A helical minibinder for a mycobacterial Fido domain

The starting design was a 74-residue minibinder that laid its first and third helices against a largely helical face of its target, a Fido domain-containing protein from Mycobacteriaceae.

Target sequence: MTELPIGIDDLVEINRGVTGGIAHVTDRGSLESALARPFHTFDGAPLHPTVAGQAGALLEGIVAAHGFSDGNKRTAWIATKTYLRLQGFRPLKVRDVVAADFVEGVAMHQYRGAEVAVWIAENLFP

Starting binder sequence: MMTEQEVAREALRMFLRALHQLDEEAIERSKEEAKRYLKSRAPNIPEEVVDEIVDDVYDDELDFLKHWRRRPRD

Backbone model:
Amino acid sequence: MTELPIGIDDLVEINRGVTGGIAHVTDRGSLESALARPFHTFDGAPLHPTVAGQAGALLEGIVAAHGFSDGNKRTAWIATKTYLRLQGFRPLKVRDVVAADFVEGVAMHQYRGAEVAVWIAENLFP
Amino acid sequence: MMTEQEVAREALRMFLRALHQLDEEAIERSKEEAKRYLKSRAPNIPEEVVDEIVDDVYDDELDFLKHWRRRPRD
């Protein structure tokens, strides 16, 4: 497997922090798949050519994976912002209620197509 | 030498370790410790940039997590 900017150990560390305990991984395979989503290709070309698109794919992937017993949404949000920082960006601060509503909306499939990536581009980038 | 990205990653790790204490003063002490430590580890990065990265990681993540506590766990 290709080395990824953020790996499973990072997700476990984040989850342990946000739950205040021991991270209980319930589906490692789905989490590994989520971590790879930013770099998926189709017909030899990146599916997510922009960093915002990559971050959106990561967020959606971790939320959909449900790979922890608790804290999946919080883990996904922090991992997504961490990904942006590792790519050399400093995500803009978003009000806590706005961020929580966004992540809940992703979990409830309220966003279609590139809408998650667009939200990230519009709200986390200057 | 550390890059700014490596500083951000390490700051996050220090934040997550302090978060277990659920005590705002302990988290604030950890933030100040992270600043001192990462400045010594990354002398190639201006001190104010290290401060900004640590502030960004600690303050942004803490605000989000405080809000989330009002909800059932996911």
């Amino acid at each position: 497997m290709t080395e990824l900017p953020i790996g499973i150990d990072d997700l476990v560390e984040i989850n342990r922090g946000v739950t205040g305990g021991i991270a209980h991984v319930t589906d490692r395979g789905s989490l590994e798949s989520a971590l790879a989503r930013p770099f998926h290709t189709f017909d030899g070309a990146p599916l997510h050519p922009t960093v915002a698109g990559q971050a959106g794919a990561l967020l959606e992937g971790i939320v959909a994976a449900h790979g922890f017993s608790d804290g999946n949404k919080r883990t996904a949000w922090i991992a997504t912002k961490t990904y942006l920082r590792l790519q050399g960006f400093r995500p803009l601060k978003v009000r806590d209620v706005v961020a929580a509503d966004f992540v809940e909306g992703v979990a409830m499939h309220q966003y279609r197509g590139a809408e998650v990536a667009v939200w990230i581009a519009e709200n986390l980038f200057p | 030498m550390m890059t700014e990205q490596e500083v951000a990653r390490e700051a996050l790790r220090m934040f997550l370790r302090a978060l277990h204490q659920l005590d705002e003063e302990a988290i604030e002490r950890s933030k100040e410790e992270a600043k001192r430590y990462l400045k010594s580890r990354a002398p190639n990065i201006p001190e104010e940039v290290v401060d900004e990265i640590v502030d960004d990681v600690y303050d942004d993540e803490l605000d989000f997590l405080k809000h989330w506590r009002r909800r059932p766990r996911d």

On helix 1, the binder's Leu12 and Leu16 rested against target Ile14, while its Arg9 and Arg13 paired with target Asp10 and Glu13. Helix 3 offered acidic side chains to target Lys81, Arg85 and Arg90, and set Phe64, Leu65 and Trp68 around target Arg74.

All structures and changes in binding described here were predicted, not measured. Each round mutated the best design so far, called the incumbent.

Round 1 changed binder Glu61 to Asp, on helix 3. Versus the starting design, it was predicted to bind better, and it became the incumbent. Both acids touched target Ile78 and formed salt bridges with Lys81 and Arg85, so these contacts did not explain the gain. Perhaps the shorter chain lost less freedom on binding.

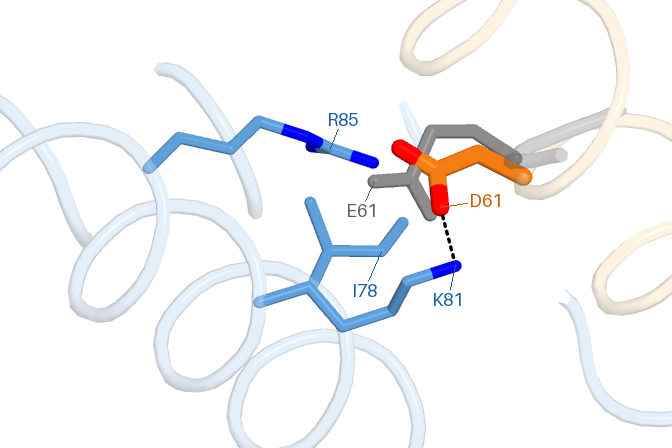
Glu61 to Asp beside target Ile78, Lys81 and Arg85, with the old side chain gray, the new one orange and target residues blue. In every panel, a dashed line is a polar contact in that particular model; the text goes by what most predictions agree on, which may be fewer bonds.

In round 2 the binder took on Leu19 to Lys, and its predicted engagement was severely impaired. The leucine, on helix 1, had only grazed target Gly17 and Val18. The variant could not be placed reliably; one inference is that this nonpolar spot tolerated charge poorly.

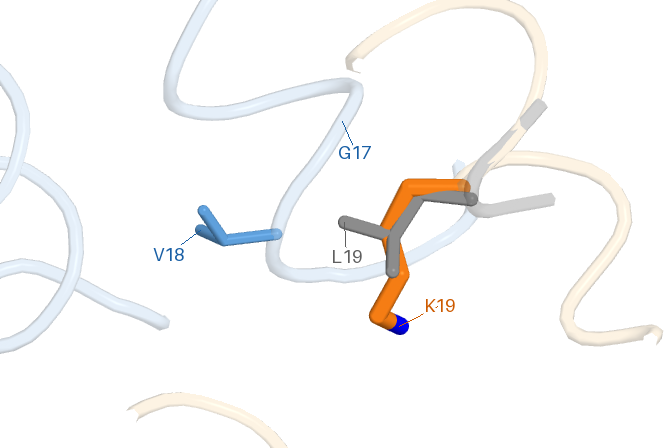
Leu19 to Lys, with target Gly17 and Val18.

Carrying Leu16 to Arg and Asp56 to Gln, the round 3 design was probably a much weaker binder than the incumbent. Leu16 had lain against target Glu13 and Ile14, and Asp56 had paired with target Arg85. No trustworthy complex emerged, and either lost packing or lost charge pairing could have been responsible.

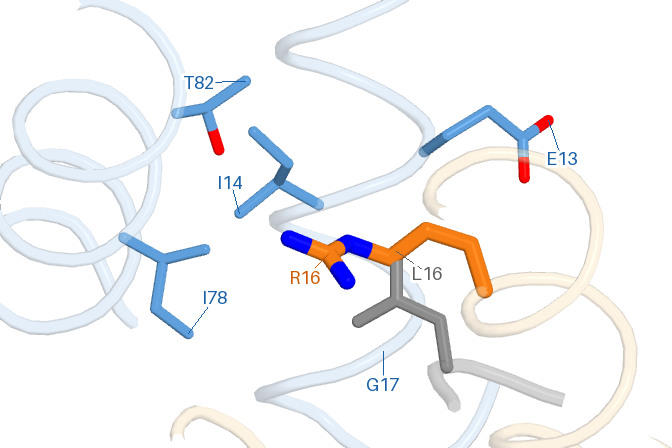
Leu16 to Arg, with target Glu13, Ile14, Gly17, Ile78 and Thr82.

Round 4's Asp60 to Lys variant was expected to bind more weakly than the incumbent. The lysine kept contact with target Lys93 and hydrogen-bonded to the backbone of target Pro91, but the salt bridge to target Lys81 disappeared. A positive charge presumably suited this basic patch poorly.

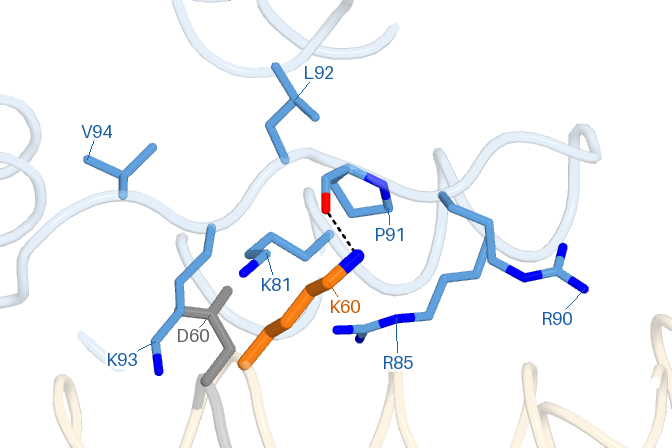
Asp60 to Lys, with target residues including Lys81, Arg85, Pro91 and Lys93.

Round 5 combined Thr3 to Asn with Asp74 to Asn. Versus the incumbent, the pair bound better in the prediction, and both were kept. These loop positions near the binder's ends had no persistent target contact in either design, leaving the gain unexplained and the credit unassigned.

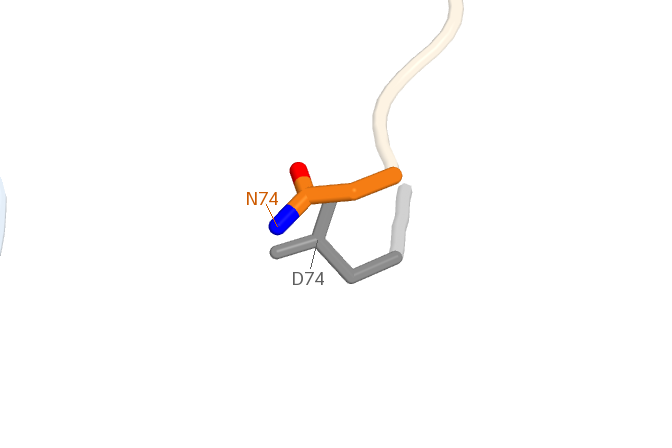
Asp74 to Asn, with no target residue near enough to draw.

When the binder took on Ala8 to Ile in round 6, its modelled engagement was enhanced, and the mutation stayed. The alanine on helix 1 had scarcely reached target Arg85, whereas isoleucine nestled against both Arg85 and Leu86. The larger nonpolar group probably filled spare room. Binder Asp60 also gained a salt bridge to target Arg85.

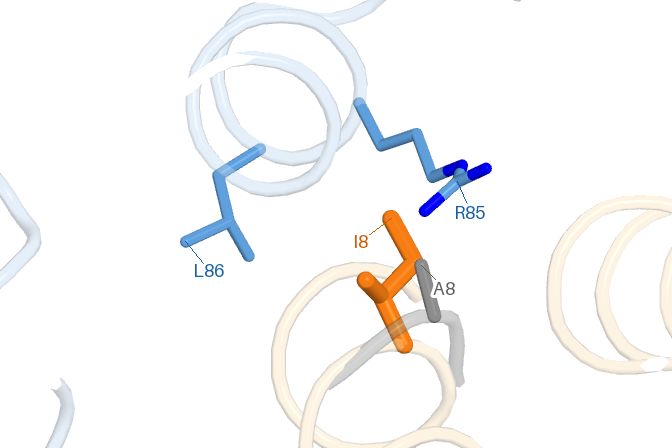
Ala8 to Ile, with target Arg85 and Leu86.

With Val57 to Ala, the round 7 design was a weaker predicted binder than the incumbent. Valine had leaned from helix 3 onto target Arg85, and alanine made no lasting contact. It was apparently too short to reach.

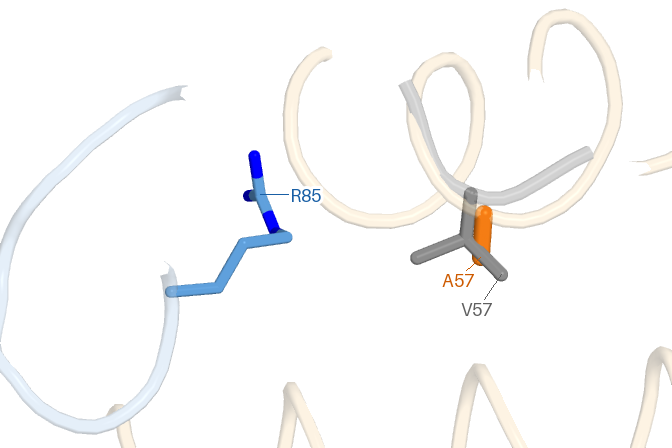
Val57 to Ala, with target Arg85.

Round 8 tried Val57 to Gln, a variant expected to bind far more weakly than the incumbent. Glutamine still touched target Arg85, but binder Glu4, Leu12 and Leu16 lost contacts with target Arg90, Thr82 and Gly17, respectively. A longer, polar residue here may have disturbed the seating of helix 1.

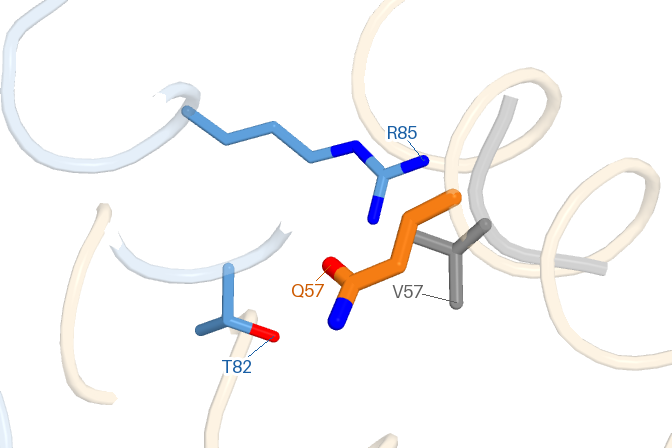
Val57 to Gln, with target Thr82 and Arg85.

In round 9, Glu52 to Tyr was computed to bind about as well as the incumbent, and was not adopted. Tyrosine lay against target Arg90 in place of the glutamate's salt bridge, and binder Glu4 lost its own bridge to that arginine. Packing by the ring may have offset the lost charge pairs.

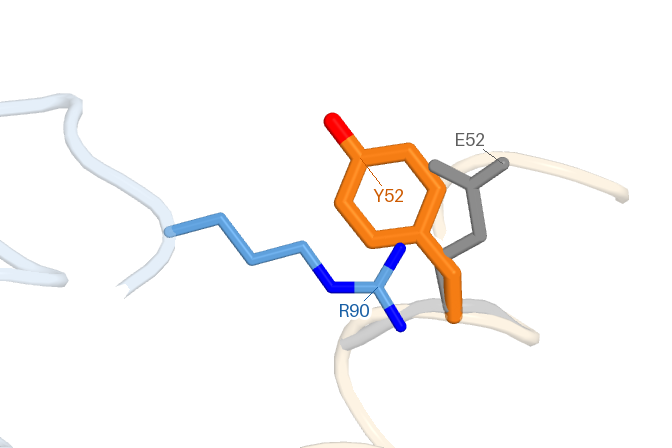
Glu52 to Tyr, with target Arg90.

Round 10 gave the binder Trp68 to Met, and its predicted engagement was enhanced, making it the new incumbent. Methionine retained the tryptophan's contacts with target Lys73, Arg74 and Ala100 but left target Glu104, against which binder Arg71 now settled. A flexible nonpolar chain may have fitted this site more comfortably than the bulky ring.

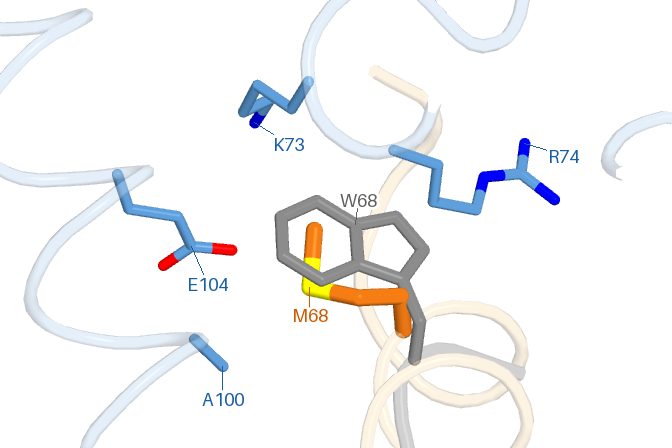
Trp68 to Met, with target Lys73, Arg74, Ala100 and Glu104.

Carrying His67 to Asp, the round 11 design was predicted to be a weaker binder than the incumbent. Both side chains touched target Asp96 and Val97, but aspartate brought a negative charge close to Asp96, suggesting repulsion. Binder Asp60 also lost its bridge to target Arg85.

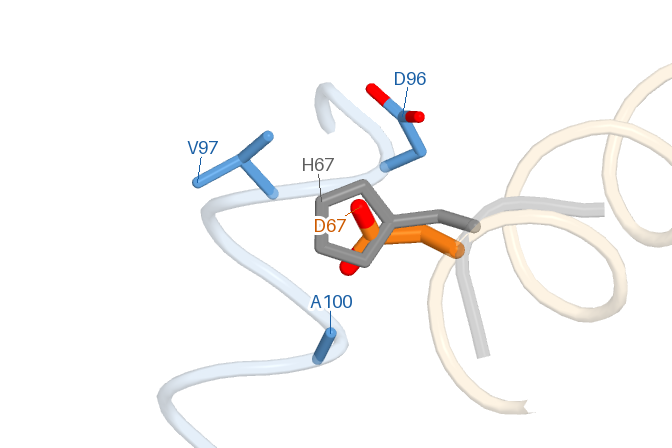
His67 to Asp, with target Asp96, Val97 and Ala100.

The Met68 to Leu variant of round 12 was expected to bind far more weakly than the incumbent. Leucine held on to target Arg74 but missed Lys73 and Ala100, and binder His67 parted from target Asp96 and Val97. Hydrophobicity alone seemed insufficient: methionine and tryptophan both had a reach that branched leucine lacked.

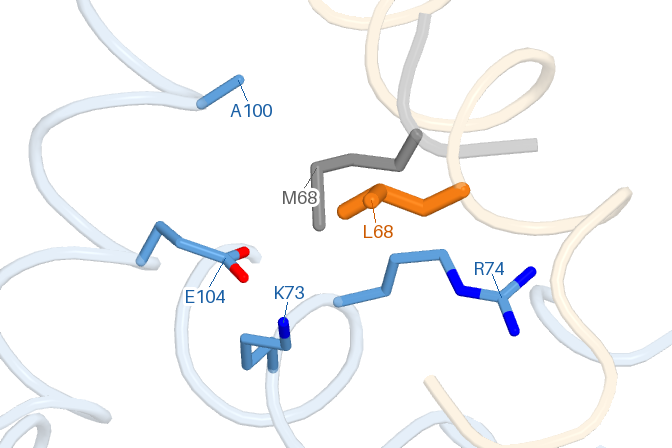
Met68 to Leu, with target Lys73, Arg74, Ala100 and Glu104.

Round 13 joined Asp63 to Glu with Met68 to Arg. Versus the incumbent, the pair was modelled to bind worse. Position 63 exchanged packing against target Asp96 for a backbone hydrogen bond. Arg68 found no stable partner, and binder Asp61 lost target Ile78, Lys81 and Arg85. Repulsion from target Lys73 and Arg74 was plausible, though neither mutation was tested alone.

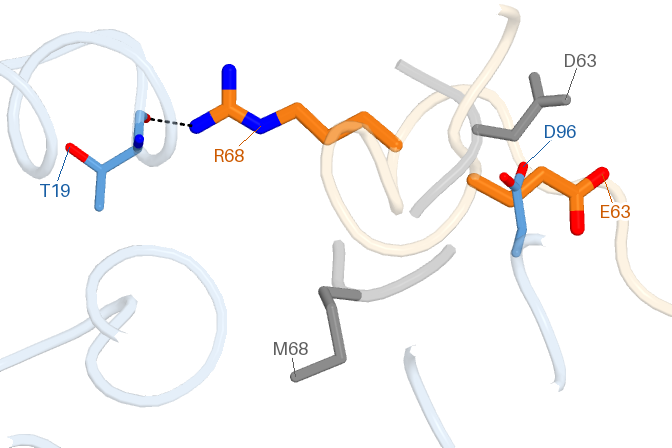
Met68 to Arg and Asp63 to Glu, with target Thr19 and Asp96 and the old binder overlaid on the new pose.

When the binder took on Asp60 to Pro in round 14, its computed engagement was impaired. Salt bridges to target Lys81 and Arg85 gave way to a glancing touch on target Asp96. The binder shifted, and its Leu12, Val57 and Asp61 lost packing contacts. Besides removing the charge, proline may have distorted helix 3, since it lacks a backbone amide hydrogen.

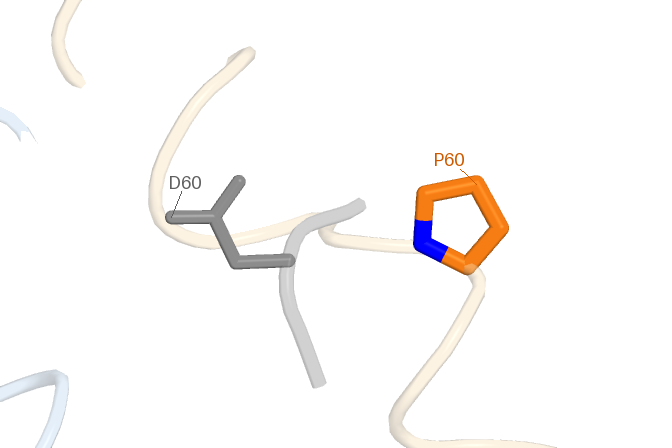
Asp60 to Pro, with the old binder overlaid on the new pose and no target residue near enough to draw.

Bearing Asp63 to Tyr and Arg71 to His, the round 15 design was a weaker predicted binder than the incumbent. Tyrosine stayed against target Asp96 and added a backbone hydrogen bond. Histidine kept none of the loop arginine's contacts, which had included salt bridges to target Asp101 and Glu104. That loss offered a possible explanation, but the two effects could not be separated.

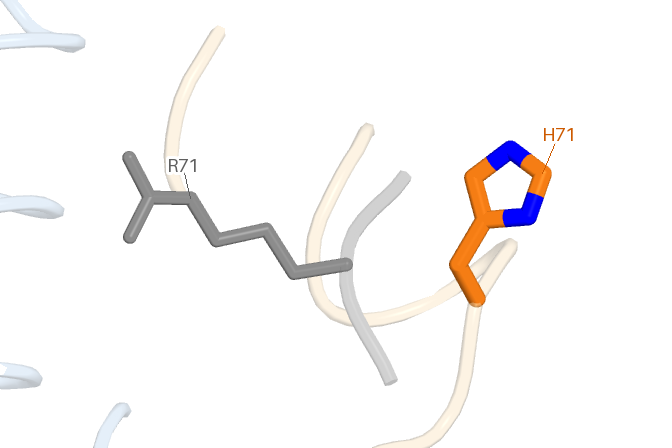
Arg71 to His, with the old binder overlaid on the new pose and no target residue within drawing range.

Round 16 brought Gln5 to Lys and His20 to Glu, both on helix 1. This variant was expected to bind more tightly than the incumbent, and replaced it. Lys5 remained against target Leu86 but gave up the glutamine's hydrogen bond to its backbone. Glu20 traded the histidine's contacts with target Gly17 and Gly20 for a salt bridge to target Arg16. The new pairing may have helped, although bridges were lost elsewhere and neither mutation was isolated.

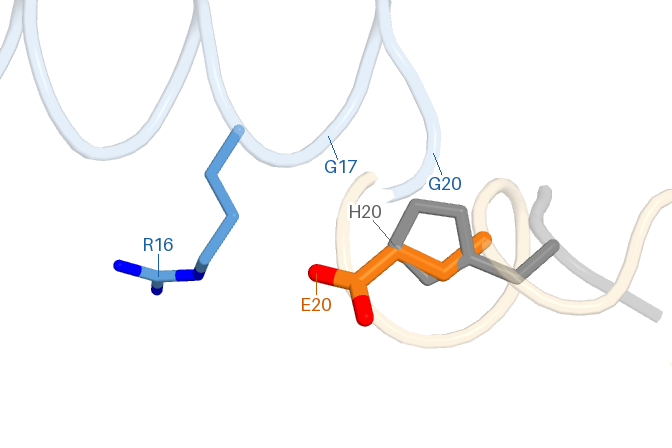
His20 to Glu, with target Arg16, Gly17 and Gly20.

In round 17, Leu19 to Glu was predicted to bind worse than the incumbent. Leucine had by now settled against target Val18, whereas glutamate merely brushed target Gly17. Together with the earlier lysine, this suggested that neither charge could substitute for a nonpolar side chain here.

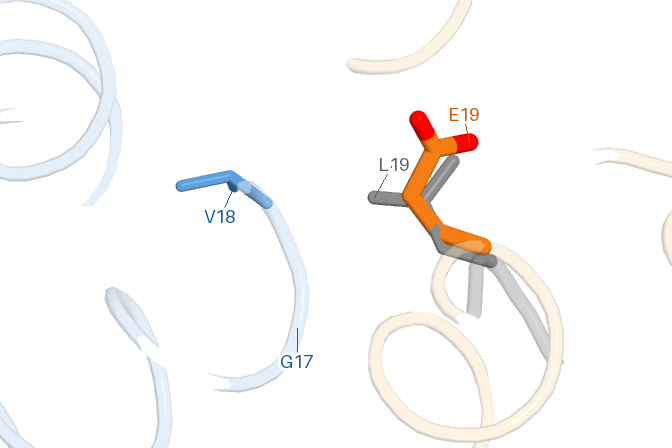
Leu19 to Glu, with target Gly17 and Val18.

The best design overall came from round 16. It carried Thr3 to Asn, Gln5 to Lys, Ala8 to Ile, His20 to Glu, Glu61 to Asp, Trp68 to Met and Asp74 to Asn. It was predicted to bind far better than the start, with a confidently modelled interface.

Final binder sequence: MMNEKEVIREALRMFLRALEQLDEEAIERSKEEAKRYLKSRAPNIPEEVVDEIVDDVYDDDLDFLKHMRRRPRN

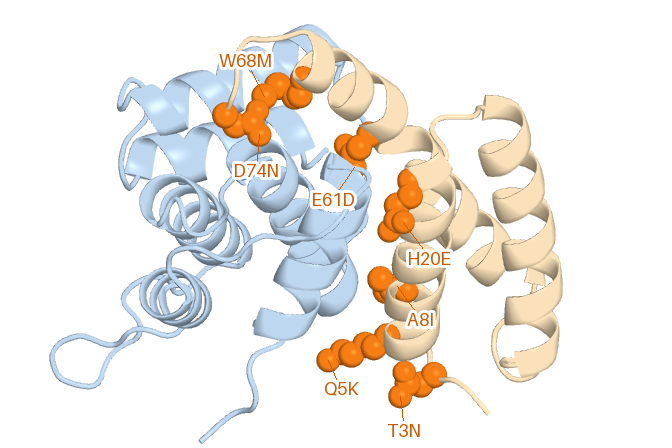
The whole final complex, with the target pale blue, the binder pale orange and side chains that differ from the start as orange spheres.

On binder helix 1, the predictions favored nonpolar side chains: Ile8 against target Arg85 and Leu86, and leucines at 12, 16 and 19 over target Ile14 and Val18. Complementary charges flanked them, with binder Arg9, Arg13 and Glu20 meeting target Asp10, Glu13 and Arg16. Of these positions, only 8 and 19 were tested singly.

On helix 3, they favored a compact valine at 57, aspartates at 60 and 61 facing target Lys81 and Arg85, and a long, flexible methionine at 68. Binder Phe64 and Leu65, never varied, supplied further packing, and Arg71 reached target Asp101 and Glu104. The predictions argued against charge at 19, alanine or glutamine at 57, lysine or proline at 60, an acid at 67 beside target Asp96, and leucine at 68.